# Edits to a minibinder against ribosome-binding factor A

The target is ribosome-binding factor A from the Terrabacteria group.

Target sequence: MSQIRANRVAEEIKKVMGEVISHKLKDPRVGFVTITDVEVTGDLQQAKVFLTVFGDTKKEEETLAGLEKAKGFIRSEVGKQIRLRKTPELIFEIDRAIETGNRIERLIYELNQSEE

Starting binder: SREEKILLALFKEYGFGSDDEEFARLLIRKFLEAEKEGKSADETMNIMKQAVKEYLGDKATDEAVDESMSKLVLIFPEYRIIMKKLKANQ

Computed backbone of the complex, before any changes:
Amino acid sequence: MSQIRANRVAEEIKKVMGEVISHKLKDPRVGFVTITDVEVTGDLQQAKVFLTVFGDTKKEEETLAGLEKAKGFIRSEVGKQIRLRKTPELIFEIDRAIETGNRIERLIYELNQSEE
Amino acid sequence: SREEKILLALFKEYGFGSDDEEFARLLIRKFLEAEKEGKSADETMNIMKQAVKEYLGDKATDEAVDESMSKLVLIFPEYRIIMKKLKANQ
């Protein structure tokens, strides 16, 4: 099925995207970023790229704006490195799972227990 | 300190192994100093990147530095979320 192929493409995009953003972008609005996940549609038309940015909400917004401005360049670089004839359209989103993750709540609970 | 305890726990969770506690403590000290001095997000991460390079020395390939930095970009926002939640409970 095309979903198995889409998942493999997502893994390749995730690997390449971190390198491209870290080393090939010159826009000072783009902060320090880690790609946490990539989801590719089964028809390989879209890739949703989840990322974490170090900084406050303003830095997150600046980073997204810089990535949006550079989207065509980033898409071209991804296509070249993975050798896709038709590179998926990129959609950038901030990963919010860390903010509501069970790990944070567990660590807070453990800290409160140890401080008693 | 509470801050150091939280950061050490997070470093362990993200695979800064128990074998590299000296590395983790160096990075934690640099981060907390940058926070105390009011450094920007980019200034802080550039300080961290330099510290990673210096610690790794001959092993500071782009790949190794990127791997460490990708973990720090996850650790430090999580730390700040934890600290914000702890303040809200006081």
């Amino acid at each position: 099925m095309s979903q198995i192929r889409a998942n493999r493409v997502a893994e390749e995009i995730k690997k390449v995207m971190g390198e491209v953003i870290s080393h090939k972008l010159k826009d000072p609005r783009v902060g320090f970023v880690t790609i946490t996940d990539v989801e590719v549609t089964g028809d390989l038309q879209q890739a949703k790229v989840f990322l974490t940015v170090f900084g406050d909400t303003k830095k997150e917004e600046e980073t997204l704006a810089g990535l949006e401005k550079a989207k065509g360049f980033i898409r071209s670089e991804v296509g070249k490195q993975i050798r896709l004839r038709k590179t998926p359209e990129l959609i950038f989103e901030i990963d919010r799972a860390i903010e509501t993750g069970n790990r944070i709540e567990r660590l807070i609970y453990e800290l409160n227990q140890s401080e008693e | 300190s509470r801050e150091e305890k939280i950061l050490l726990a997070l470093f362990k969770e993200y695979g800064f192994g128990s074998d590299d506690e000296e590395f983790a403590r160096l990075l934690i000290r640099k981060f907390l100093e940058a926070e105390k001095e009011g450094k920007s997000a980019d200034e802080t991460m550039n300080i961290m990147k330099q510290a990673v390079k210096e610690y790794l020395g001959d092993k500071a390939t782009d790949e190794a530095v990127d791997e460490s930095m990708s973990k720090l970009v996850l650790i430090f926002p999580e730390y700040r979320i934890i600290m914000k939640k702890l303040k809200a409970n006081q």

All structures and binding effects described here are model predictions, and experiments might show something different.

## Step 1: D62→N

The edit D62→N, in the binder's fourth helix, has a neutral predicted effect. The aspartate has no consistent partner on the target, whereas the asparagine, similar in size but uncharged, rests against target H23. The added contact brings no evident benefit, and the starting design remains the incumbent.

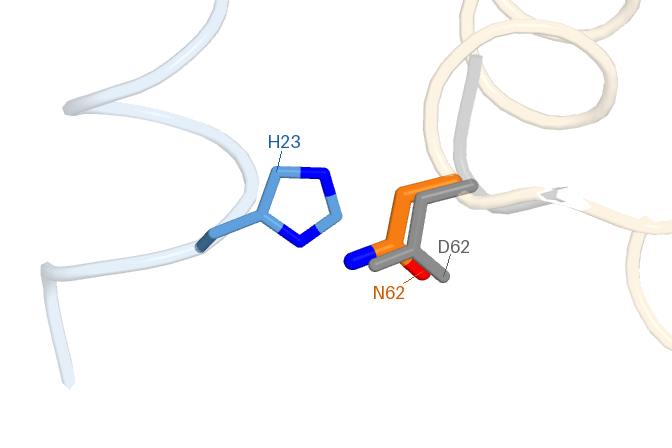
Close-up of D62→N, with the old side chain in gray, the new one in orange and target H23 in blue. These views use one predicted model apiece and draw its polar contacts as dashes; the text goes by what most predictions agree on, which may be fewer bonds.

## Step 2: V73→I

For V73→I, further along helix 4, the predicted effect is positive. Valine sits against target F32, V33, T34 and T52, a patch made mostly of strand residues, and isoleucine keeps the same partners. It retains valine's branched shape while adding a carbon, so it may fill the site a little better in this design. Binder S70 loses its backbone hydrogen bond to target T34, but the edit is carried forward as the new incumbent.

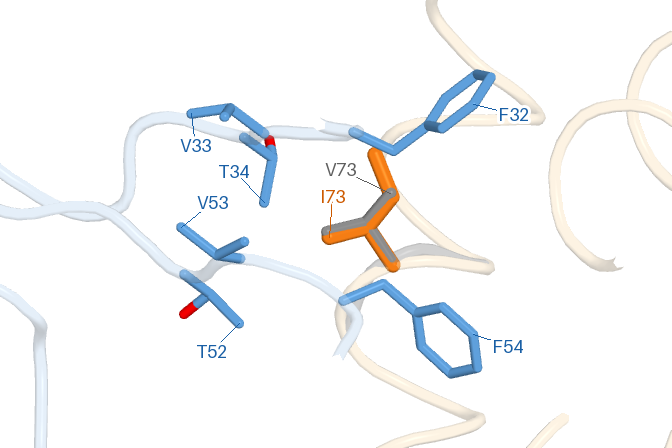
V73→I beside target F32, V33, T34, T52, V53 and F54.

## Step 3: M45→I

M45→I, in binder helix 3, has a strongly negative predicted effect. The methionine lies against both F32 and F54, aromatic residues on separate target loops. With isoleucine, the binder cannot be placed reliably on the target, so there are no new contacts to compare. A plausible inference is that a long, flexible side chain can reach both rings where a shorter, branched one cannot. The incumbent keeps M45.

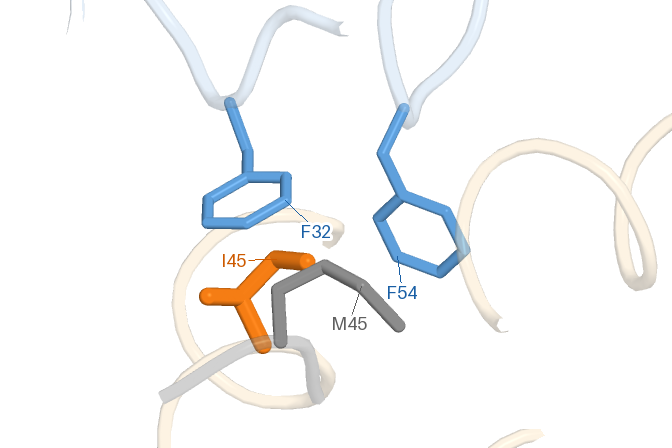
M45→I with target F32 and F54.

## Step 4: D62→N

Applied to the incumbent carrying I73, D62→N leaves the prediction essentially unchanged. Here the aspartate already touches target H23, and the asparagine does too, which suggests that this contact does not depend on charge. Elsewhere, binder I82 loses contact with target L107 at no apparent cost. The edit is not kept.

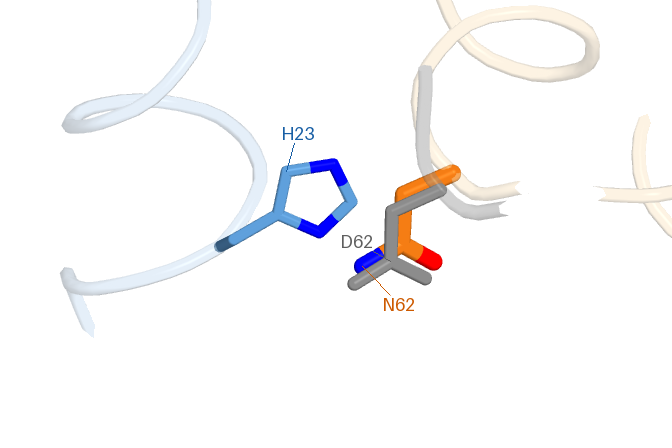
D62→N next to target H23.

## Step 5: D66→N

The predicted effect of D66→N, one turn further along helix 4, is strongly negative. Both side chains lie against target H23 and hydrogen-bond to it, so the contacts alone do not explain the loss. One possibility is that the charge matters: a carboxylate is a stronger hydrogen-bond acceptor than an amide, and it would be especially favored if the histidine were protonated. D66 stays.

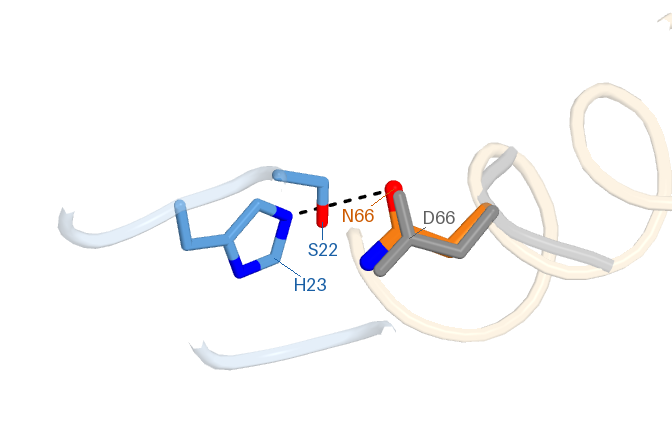
D66→N with target S22 and H23.

## Step 6: E13→Q

In binder helix 1, E13→Q makes no appreciable difference to the prediction. The glutamate rests on target R103 and forms a salt bridge with target R106. Glutamine trades these for a hydrogen bond to R103, while binder Y14 stops packing against that arginine. The new bond may offset the losses, or the salt bridge may contribute little to begin with. The incumbent retains E13.

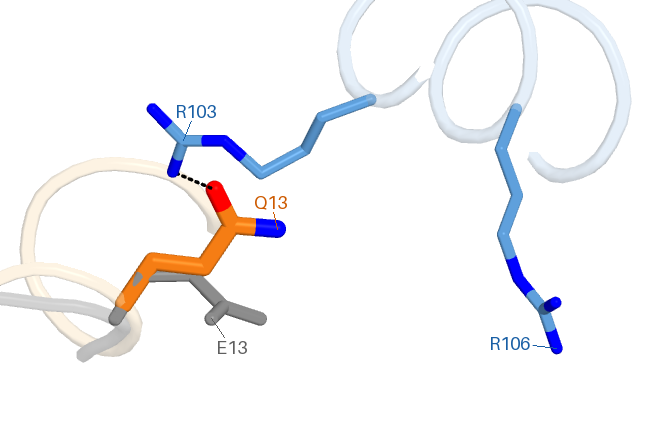
E13→Q near target R103 and R106.

## Step 7: E13→R

Reversing the charge with E13→R is also neutral in its predicted effect. The salt bridge to target R106 disappears, the new arginine sits close to the similarly charged target R103, and binder Y14 again loses its packing there. Since acidic, neutral and basic side chains fare alike, position 13 probably contributes little, perhaps because water screens its charge. The incumbent is unchanged.

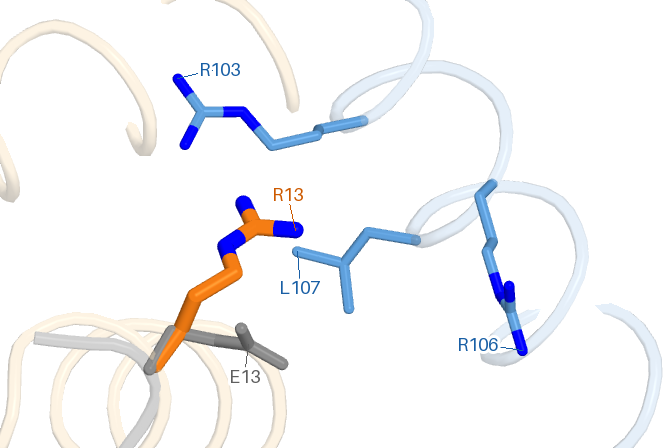
E13→R alongside target R103, R106 and L107.

## Step 8: D62→G

D62→G removes a side chain from helix 4, and the predicted effect is negligible. The aspartate's contact with target H23 goes, and glycine makes no lasting contact in its place. Glycine also tends to destabilize helices, yet no penalty appears. Of the binder aspartates beside H23, D66 therefore seems to matter much more than D62. The edit is not carried forward.

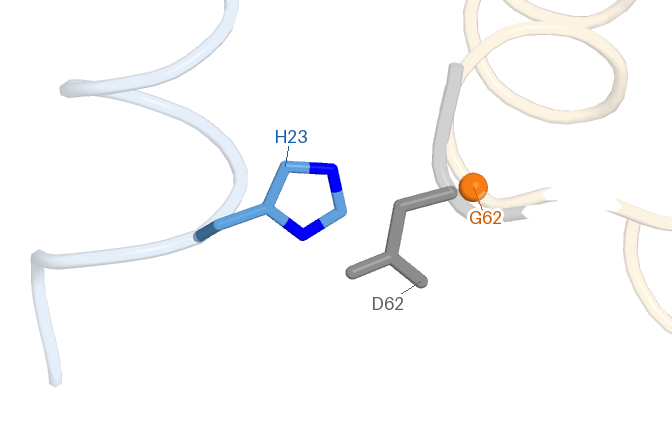
D62→G beside target H23.

## Step 9: I81→Y

With I81→Y, toward the end of helix 4, the predicted effect is positive. Isoleucine contacts I98, E99 and I104 in a helical region of the target. Tyrosine keeps these partners, extends to target I108 and hydrogen-bonds to target E105. A larger ring with a polar tip plausibly suits this mixture of hydrophobic and acidic residues.

The surrounding interface shifts too, so the gain may not be purely local. Binder I82 reaches target I108, binder S70 hydrogen-bonds to target T34, and binder E13 moves its salt bridge from target R106 to R103. Binder L10 and Y14 lose their packing against target L107 and R103, respectively. The incumbent now carries V73→I/I81→Y.

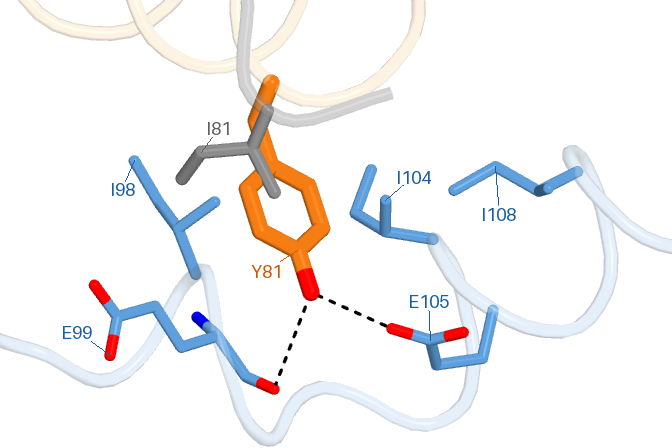
I81→Y among target I98, E99, I104, E105 and I108.

## Step 10: D42→T

D42→T, in binder helix 3, has a negative predicted effect. The aspartate forms a salt bridge with target K59, whereas the uncharged threonine only grazes K59 and target F32. Loss of the charge pair is the likeliest cause, although threonine's weak preference for helices may contribute. Binder L10 regains its contact with target L107, which does not make up the difference. D42 is retained.

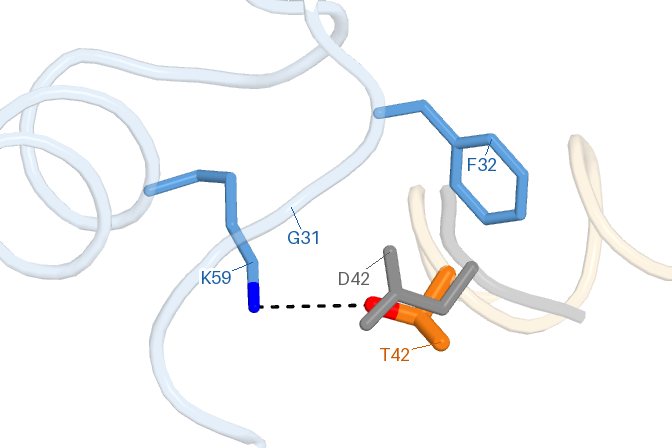
D42→T with target G31, F32 and K59.

## Step 11: P77→T

The edit P77→T falls within helix 4, and its predicted effect is positive. Proline lies against target F54, while threonine lies against the target strand residue T52. Replacing proline restores a backbone hydrogen-bond donor, which may let the helix settle more comfortably on the target.

Elsewhere, binder Y14 packs against target R103 again and binder D42 gains contact with target F32. Binder K85 leaves target I108, and binder Y81 loses its hydrogen bond to target E105, suggesting that this bond is dispensable. The incumbent becomes V73→I/P77→T/I81→Y.

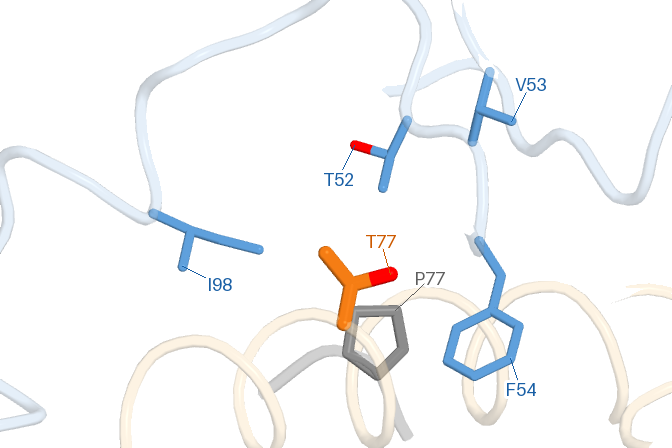
P77→T near target T52, V53, F54 and I98.

## Step 12: K85→R

Near the end of helix 4, K85→R leaves the prediction about where it was. Lysine forms a salt bridge with target E105, and arginine preserves it while also touching target I108. Either base appears adequate here, and the extra packing adds no clear benefit. K85 remains in the incumbent.

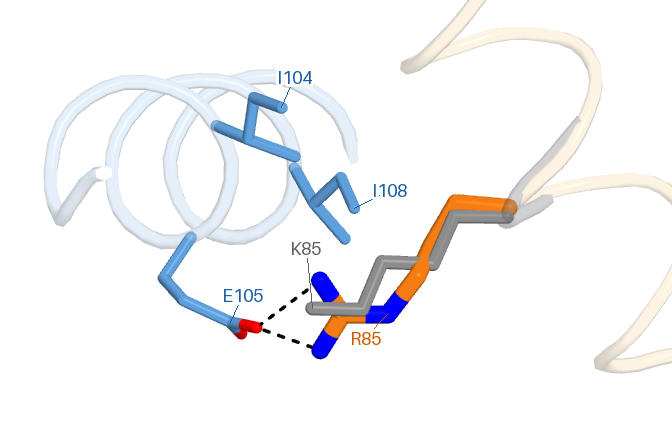
K85→R with target I104, E105 and I108.

## Step 13: I73→V

I73→V restores the starting residue, with a neutral predicted effect. Valine keeps target F32, T34 and T52 but loses V33, and binder S70 regains its backbone hydrogen bond to T34. The advantage of isoleucine in step 2 thus seems to depend on context: with binder T77 and Y81 present, the extra carbon may no longer be needed. The incumbent keeps I73.

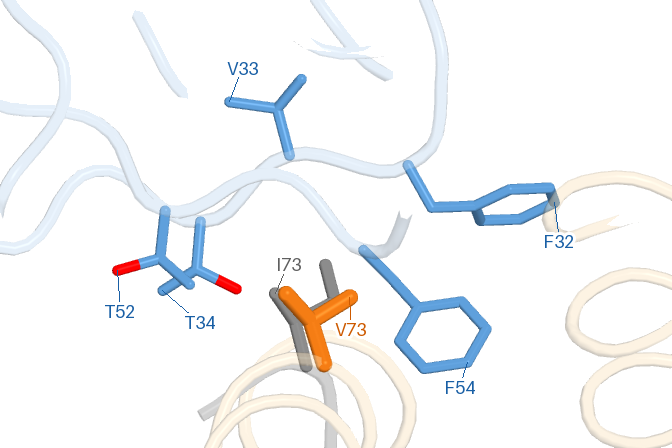
I73→V beside target F32, V33, T34, T52 and F54.

## Step 14: K49→M

No clear predicted effect follows from K49→M in binder helix 3. Lysine only brushes target F32, whereas methionine settles against the ring. A hydrophobic side chain suits that partner, but F32 is already met by binder M45, M69 and I73, so further coverage may add little. The edit is not kept.

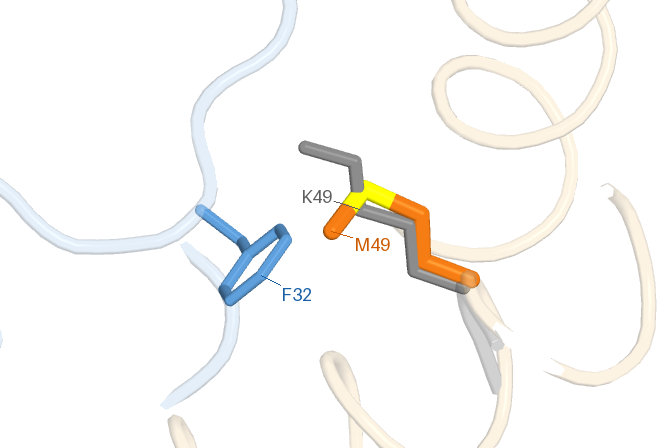
K49→M next to target F32.

## Step 15: D62→N

On the incumbent that now includes T77 and Y81, the predicted effect of D62→N is again neutral. Aspartate and asparagine both rest against target H23. The agreement across different backgrounds supports the view that charge at binder position 62 matters little. D62 stays.

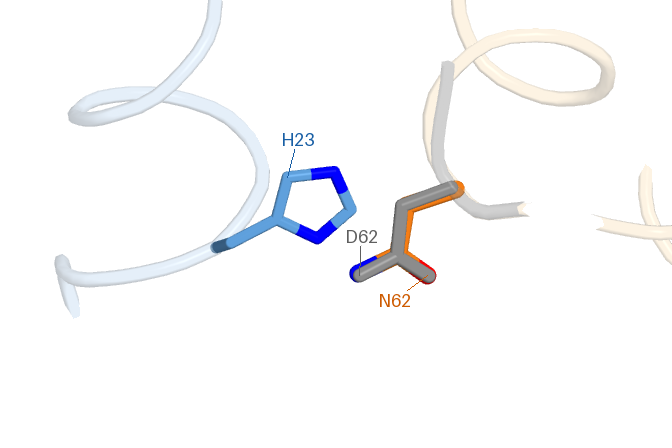
D62→N shown with target H23.

## Step 16: A41→D

A41→D, in binder helix 3, produces little predicted change. Alanine contacts target F54. Aspartate keeps that contact and adds target G55, but it also brings its negative charge close to target D56. The added packing and the repulsion may cancel, or both may be weak. The incumbent retains A41.

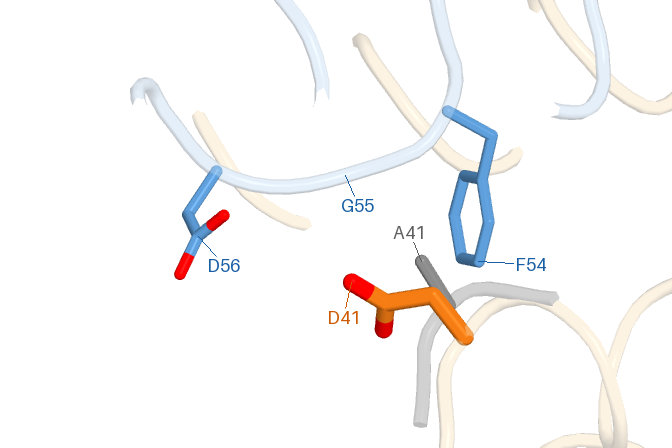
A41→D alongside target F54, G55 and D56.

## Step 17: K49→S

For K49→S, the predicted effect is neutral. The short serine gives up lysine's glancing contact with target F32 and finds no regular partner. Together with the methionine result, this suggests that binder position 49 is peripheral, since neither more nor less contact with F32 moves the outcome. The edit is not carried forward.

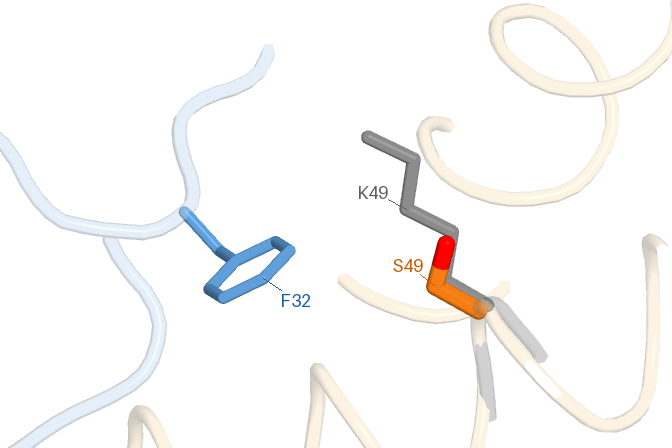
K49→S near target F32.

## The design with V73→I/P77→T/I81→Y

The best design overall is the incumbent from step 11. Relative to the starting binder, the predicted effect of its combined edits is strongly positive, and its interface is modelled with confidence.

Final binder: SREEKILLALFKEYGFGSDDEEFARLLIRKFLEAEKEGKSADETMNIMKQAVKEYLGDKATDEAVDESMSKLILIFTEYRYIMKKLKANQ

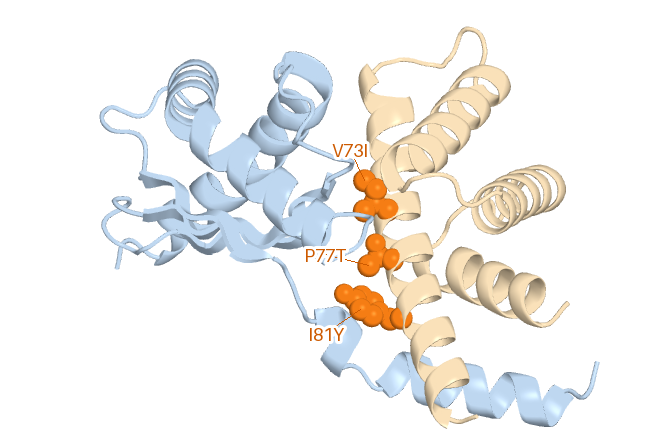
The whole final complex, with the target in pale blue, the binder in pale orange and the side chains from V73→I/P77→T/I81→Y as orange spheres.

## What this target wants from a binder

The predictions favor hydrophobic coverage of target F32 and F54 and the adjoining strands. Binder M45 meets both rings, and its long, flexible side chain is much preferred to isoleucine. Position 73 suits a branched aliphatic residue, with isoleucine ahead of valine in the starting background and level with it in the final one. At position 77, threonine against target T52 is favored over proline. On the target's helical patch around I98, E99 and I104, tyrosine is preferred to isoleucine at binder position 81.

Among the polar contacts, the predictions favor aspartate at binder position 66, facing target H23, and at position 42, facing target K59. Lysine and arginine serve about equally at position 85, opposite target E105. Binder E78 also pairs with target R103, though no edit tests its importance. Binder positions 13, 41, 49 and 62 tolerate every substitution tried, and extra contacts there bring no predicted gain.

The edits to avoid are M45→I, D66→N and, less severely, D42→T. The largest predicted losses come from substitutions that look conservative, so preserving general hydrophobicity at position 45 or side-chain shape at position 66 appears not to be enough.